The target is a bacterial GIY-YIG domain-containing protein, possibly just one domain of it. Its binding site combines helices and strands, with hydrophobic side chains bordered by charged ones.

Target sequence: MYFIYLLRCSDNSLYCGQTKNLKRRIKEHNSNDSKSKYTRARRPVKLVYFEKYKTINKALKREFEIKKMTKGKKEELIINLQNNLNHL

The binder is a nanobody, numbered sequentially along its chain, and starts as: QVQLVESGGGLVQAGGSLRLSCAASGFTFNIIVMAWYRQAPGKQRELVAAINDDGYIKYADFVKGRFTISRGNAKNTVYLQMNSLSVEDTAVYYCATLLTDRNPLITEYWGQGTQVTVSS

Folding the sequences together gives this model.
Amino acid sequence: MYFIYLLRCSDNSLYCGQTKNLKRRIKEHNSNDSKSKYTRARRPVKLVYFEKYKTINKALKREFEIKKMTKGKKEELIINLQNNLNHL
Amino acid sequence: QVQLVESGGGLVQAGGSLRLSCAASGFTFNIIVMAWYRQAPGKQRELVAAINDDGYIKYADFVKGRFTISRGNAKNTVYLQMNSLSVEDTAVYYCATLLTDRNPLITEYWGQGTQVTVSS
Repeated sequence: MYFIYLLRCSDNSLYCGQTKNLKRRIKEHNSNDSKSKYTRARRPVKLVYFEKYKTINKALKREFEIKKMTKGKKEELIINLQNNLNHL
Repeated sequence: QVQLVESGGGLVQAGGSLRLSCAASGFTFNIIVMAWYRQAPGKQRELVAAINDDGYIKYADFVKGRFTISRGNAKNTVYLQMNSLSVEDTAVYYCATLLTDRNPLITEYWGQGTQVTVSS
């Protein structure tokens, strides 16, 4: 299972990433030893959005799509997540 | 556990106004989205308005400037100011939220709902 996710950074910016383990990856982003320069400088970061995919190819395609979005479009994804969860 | 408490519903004449309130209480949590939904008899539940943790707001098309969503000072309270009400706004209004608590996963919570009845 592959996760595409958005993190809210301390400066209110959004970071898009991909992982197989959300809980572990969020802890890594918030650690002093994080290899992600963007989020390390903007700690604390918190999970605000995710999508699940069975294949890496679908996950990479979606990550590319999300990274091209404006901040406003990403905020739309976050707002709409609740609607999707209500149907699961 | 987190609990959502709604208030402010009731009976109002067409053209009137109501203000709904919803407060989240419980353990420490990070709120991602607070939203109002409504469900009229025989209809599916539908989004009315939502506000996210950065202040981004979405309204359903039927709102057309009549309703305003806002957060309270404590950020765990959301309001819905409803103006120019019509009979078609009669429904049970639900507060809903997405949040993280001590577990960094996203969890959905719903209130019990508050009845809004608009008479002609």

All structures here are predicted, and effects on binding are inferred from how those interfaces score, not from measurement.

## Trial 1: CDR2 swaps

What does A50M/D53E/K58L do to the starting design? It is expected to reduce affinity sharply. Originally, binder Ala50 and Lys58 touch target Ile79, Lys58 hydrogen-bonds to target Asn80, and binder Asp53 forms salt bridges with target Arg8 and Lys46. The variant has no reliable pose; crowding by methionine or the missing lysine amine could contribute.

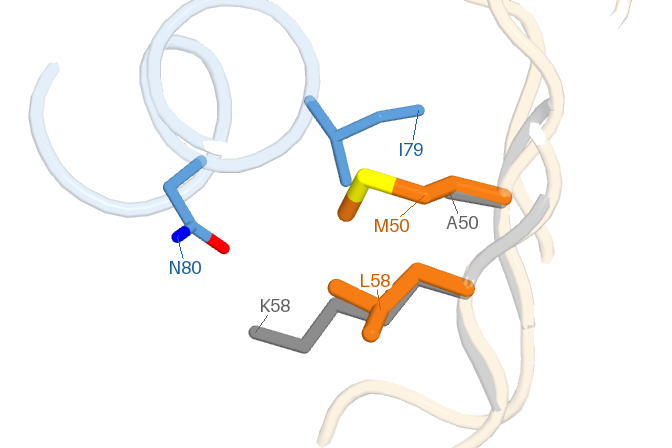
K58L and A50M are overlaid on the earlier pose near target Ile79 and Asn80, with old side chains gray, new ones orange and target residues blue. Each close-up shows one of several predicted models, with close polar atoms joined by dashes; the text follows the consensus of the predictions, so the two can differ.

## Trial 2: A ring at 52

How does N52Y in CDR2 fare? It scores far below the start. Binder Asn52 hydrogen-bonds to target Glu75 and lies against Ile79. Tyrosine leaves the docking uncertain, perhaps because its ring cannot fit beside that helix.

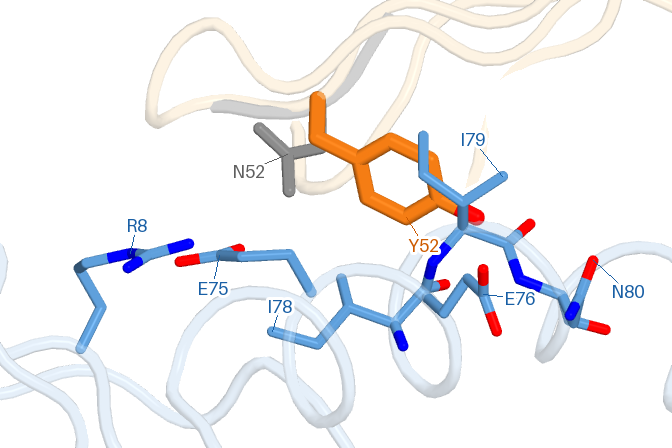
N52Y is overlaid on the earlier pose near target Glu75 and Ile79.

## Trial 3: Two isoleucines

What about I32M/I106F, in CDR1 and CDR3? The variant is predicted to bind much more weakly. Both binder isoleucines meet target Val48, and Ile106 also covers target Leu47 and Phe50. No dependable complex emerges, suggesting that this strand needs the proper shape as well as hydrophobicity.

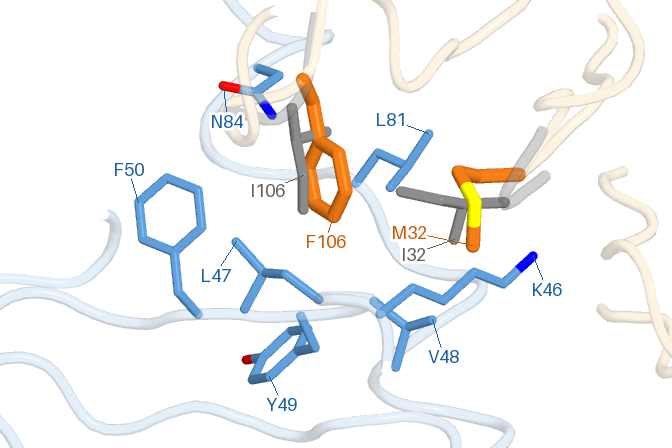
I106F and I32M appear with target Leu47, Val48 and Phe50.

## Trial 4: Two acids

What follows from D53L/E108P? Predicted affinity falls steeply, and the placement becomes unreliable. Leucine cannot make binder Asp53's salt bridges, while proline may distort CDR3 where Glu108 meets target Leu85 and Asn86. Either could be responsible.

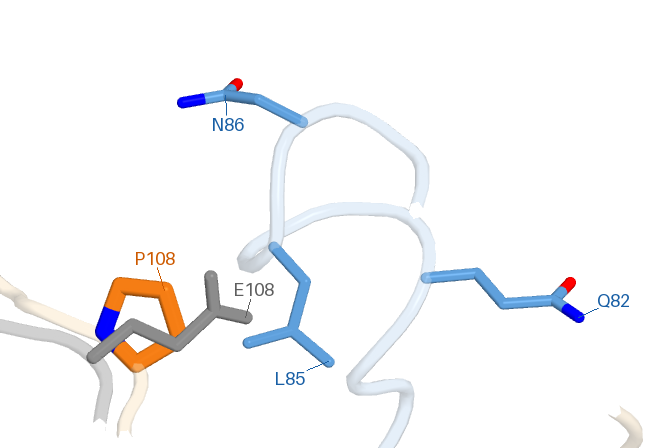
E108P is shown beside target Leu85 and Asn86.

## Trial 5: A charge at 35

Does A35D in CDR1 help or hurt? It scores far below the start. Binder Ala35 only grazes target Gln82, yet the variant finds no convincing pose. That contact explains little, though burying a charge may be costly.

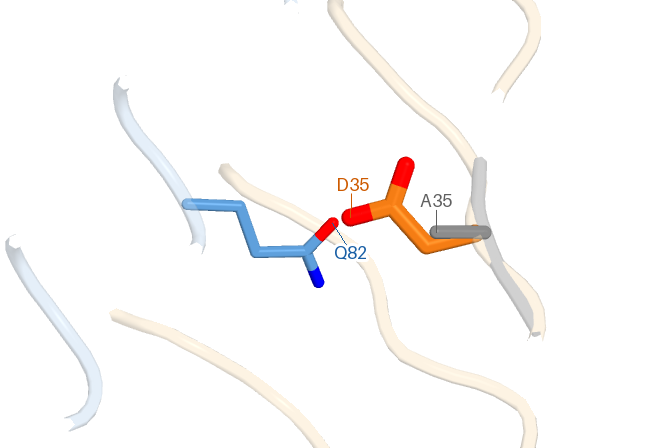
A35D is overlaid on the earlier pose beside target Gln82.

## Trial 6: A ring at 98

How does L98F in CDR3 compare? Much weaker binding is predicted. Binder Leu98 nestles among target Leu81, Gln82 and Leu85. With phenylalanine the docking is doubtful, so this helical surface may suit a branched chain better than a rigid ring.

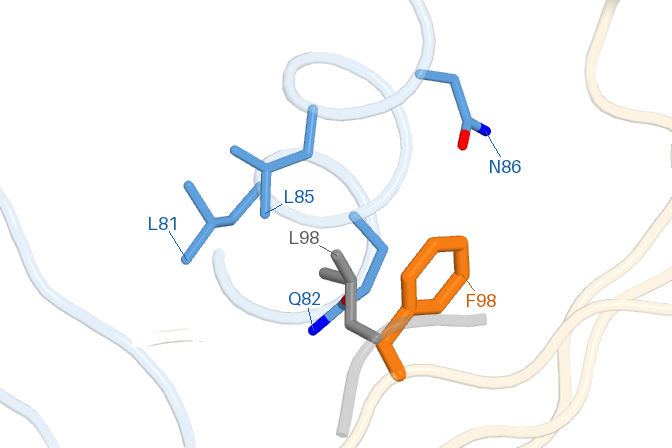
L98F appears with target Leu81, Gln82 and Leu85.

## Trial 7: Aromatics in CDR1

What happens with I31Y/I32W? The pair is expected to reduce affinity greatly. Binder Ile31 brushes target Lys46, and Ile32 rests on target Val48. The variant cannot be placed with confidence, possibly because the rings need too much room.

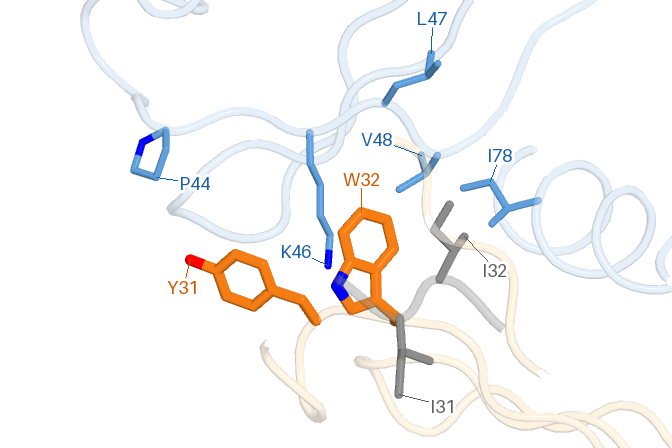
I32W and I31Y are shown near target Lys46 and Val48.

## Trial 8: CDR2 and CDR3

Where does A50L/N52Y/E108Q land? It scores far below the start, without a trustworthy pose. Two swaps add bulk beside target Ile79, and the third removes a charge near target Leu85. N52Y alone already does similar damage, so we learn little about its companions.

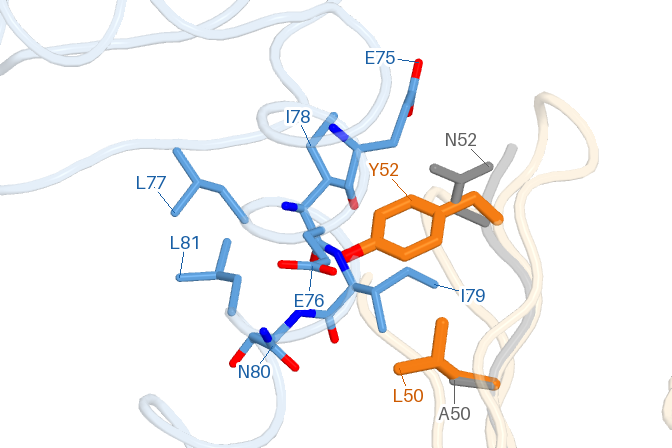
N52Y and A50L are overlaid on the earlier pose near target Glu75 and Ile79.

## Trial 9: Glycine at 29

What does F29G in CDR1 do? It is expected to enhance affinity and becomes the running best. Neither residue touches the target steadily, but hydrogen bonds appear elsewhere: binder Tyr37 and Glu108 to target Gln82, and binder Tyr56 to target Glu76. The effect seems indirect, with glycine perhaps letting the loop settle differently.

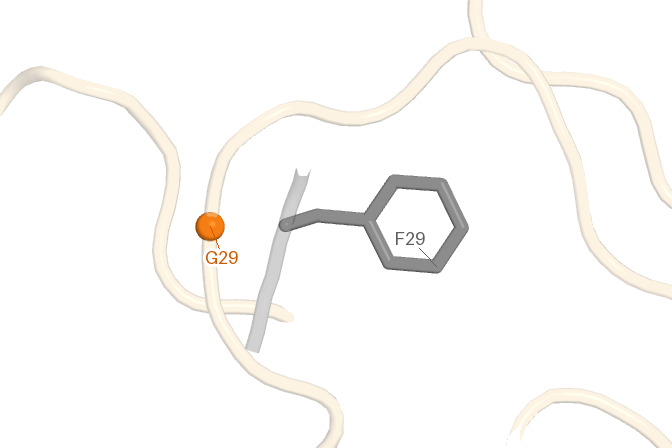
F29G is shown with no target residue close enough to draw.

## Trial 10: Serine at 30

And N30S, next door? Predicted affinity is about unchanged, so Asn30 stays. Either side chain rests on target Lys46. New packing against target Leu81 and Asn84 may offset lost hydrogen bonds to Gln82 and Asn80.

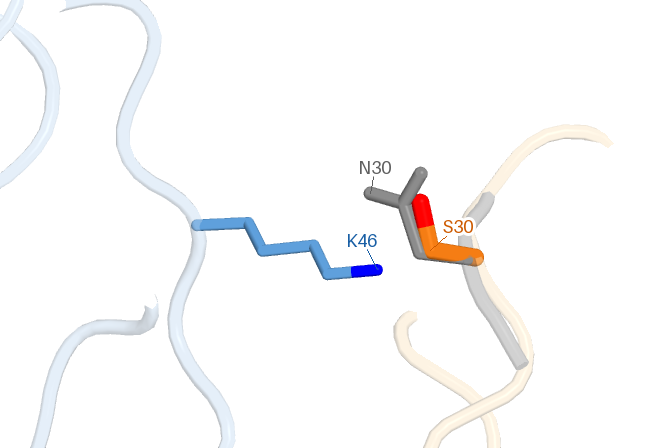
N30S appears beside target Lys46.

## Trial 11: All three loops

How does V33F/I51F/P104V fare? It is predicted to bind far more weakly than the running best. Beforehand, binder Val33 sits on target Ile78 and Ile79, Ile51 skims target Ile79, and Pro104 meets target Lys23. Afterwards no pose is credible; crowding at the helix or lost proline rigidity could explain it.

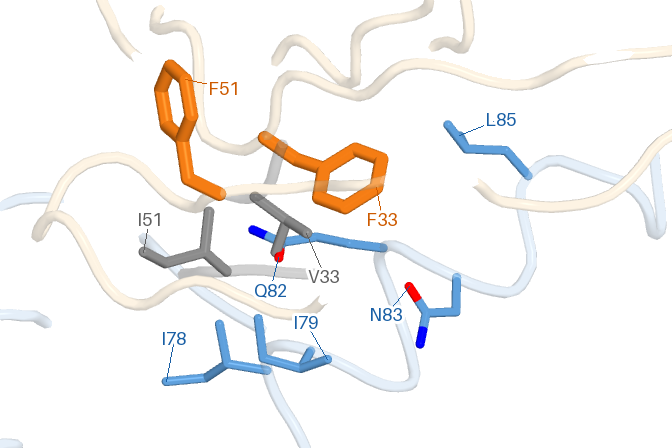
V33F and I51F are shown near target Ile78 and Ile79.

## Trial 12: Smaller CDR2 residues

What comes of N52S/D54G? It scores above the running best, and both swaps carry forward. Binder Ser52 gives up the hydrogen bond to target Glu75 and makes only glancing contacts. Position 54 trades a salt bridge with target Lys71 for a backbone hydrogen bond to target Asn12.

The pose shifts, and binder Lys58 exchanges its bond to target Asn80 for a salt bridge with Glu76. Binder positions 53 and 54 no longer hold negative charge near target Glu75. Relieved repulsion is a plausible reason, though neither swap is tested alone.

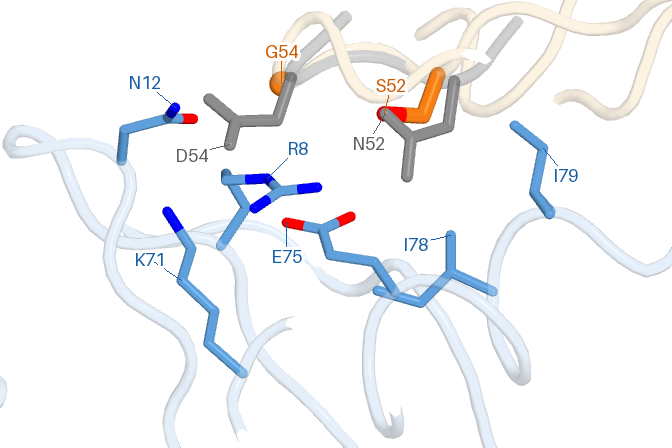
D54G and N52S appear with target Asn12, Lys71 and Glu75.

## Trial 13: CDR3 charges

Does R102P/E108A change the picture? It scores about level with the running best and is not kept. Binder position 102 loses its backbone hydrogen bond to target Lys23, while Ala108 settles against target Leu85, which glutamate now only brushed. The effects may cancel.

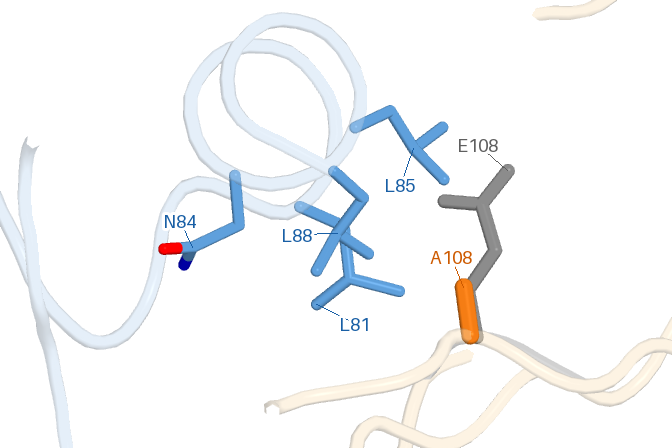
E108A is shown near target Leu81 and Leu85.

## Trial 14: Methionine and tryptophan

What should we expect of I51M/T100W? Weaker binding is predicted, and the pair is dropped. Binder Met51, like isoleucine, hardly reaches target Ile79. In CDR3, Trp100 engages target Leu47 more fully than threonine, but binder Ile106 loses contact with target Tyr49. The large ring may disturb neighboring packing.

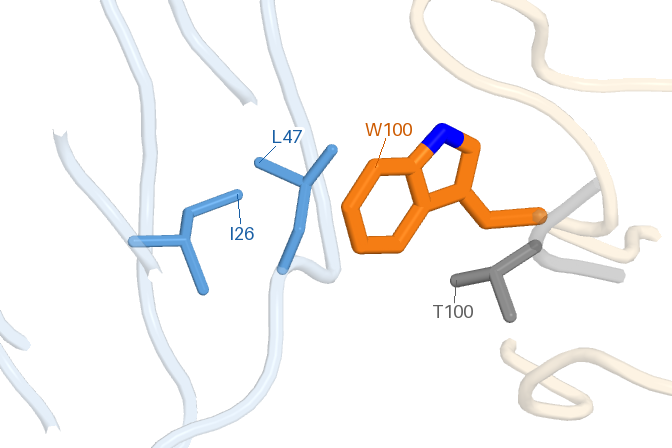
T100W appears beside target Ile26 and Leu47.

## Trial 15: An isomer at 105

Does L105I in CDR3 matter? It leaves expected affinity essentially the same and is set aside. Binder Leu105 touches target Leu22 and Lys23, whereas isoleucine makes no steady contact. Binder Pro104 picks up target Leu22, which may compensate.

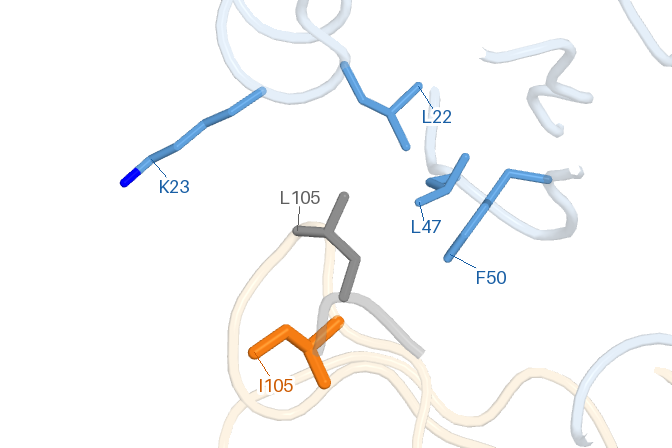
L105I is shown near target Leu22 and Lys23.

## Trial 16: Three CDR3 swaps

How about N103E/L105I/E108L? This variant is predicted to bind more tightly and becomes the running best. Unlike Asn103, which has no steady partner, binder Glu103 lies against target Ile26 and Leu47 and hydrogen-bonds to the Leu47 backbone. Binder Leu108 offers target Leu85 a hydrophobic partner, and binder Pro104 covers target Leu22 and Lys23 as Ile105 withdraws. Since L105I alone is neutral, the gain probably involves one or both of the other swaps.

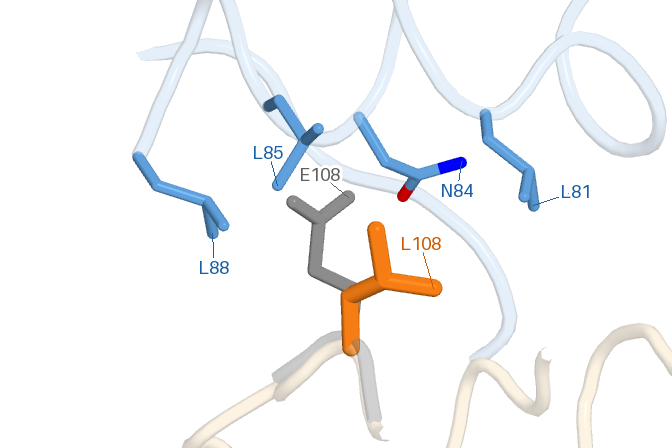
E108L appears with target Leu81, Leu85 and Leu88.

## Trial 17: Position 52 again

With CDR2 remodelled, what does S52Y do? It scores far below the running best. Binder Ser52 lightly touches target Arg8, Glu75 and Ile79, and tyrosine again leaves the docking unresolved. Light contact apparently does not mean spare room.

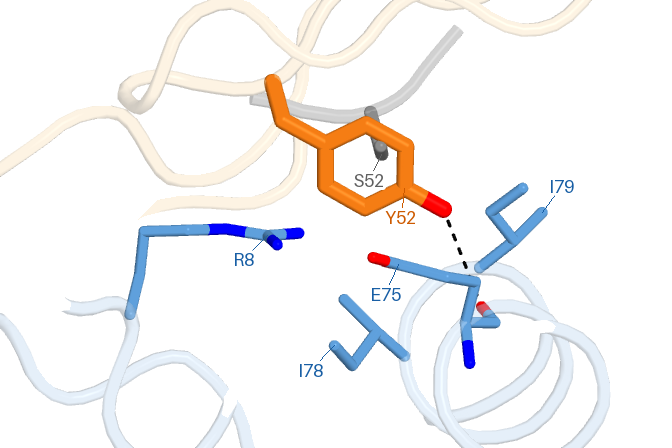
S52Y is shown near target Arg8, Glu75 and Ile79.

## What the target favors

The overall best, from trial 16, carries F29G/N52S/D54G/N103E/L105I/E108L. It scores far above the start and has a confidently predicted interface.

Its sequence: QVQLVESGGGLVQAGGSLRLSCAASGFTGNIIVMAWYRQAPGKQRELVAAISDGGYIKYADFVKGRFTISRGNAKNTVYLQMNSLSVEDTAVYYCATLLTDREPIITLYWGQGTQVTVSS

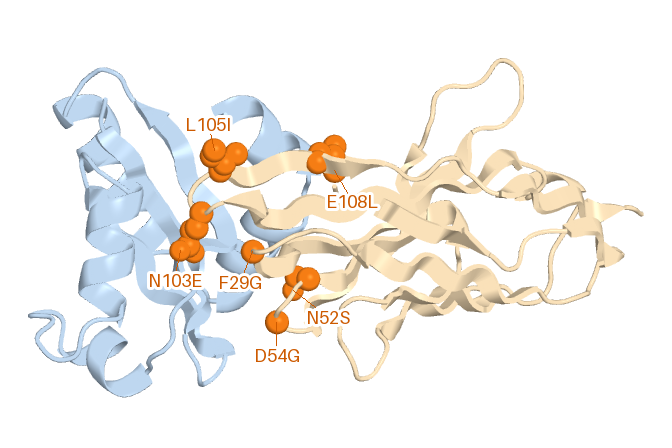
The final complex shows the target in pale blue and the binder in pale orange, with changed side chains as orange spheres.

The predictions favor modest aliphatic side chains on the target's hydrophobic surfaces: binder Val33, Ala50, Leu98 and Leu108 along the target helix from Ile78 to Leu85, and binder Ile32 and Ile106 on the target strand from Leu47 to Phe50. Binder Pro104 covers target Leu22 and Lys23, while binder Tyr37 and Lys58 add packing on target Leu81 and Ile79, respectively.

Around that core, they favor matched polar partners: binder Asp53 with target Arg8, binder Tyr56 with target Glu76, and binder Glu103 with the target's Leu47 backbone. They also favor glycine at binder position 29 and small, uncharged residues at 52 and 54, taken together.

They argue against tyrosine at binder position 52, phenylalanine at 98 and aspartate at 35. More tentatively, because the swaps come in groups, they also discourage large rings at 31 to 33 and negative charge close to target Glu75.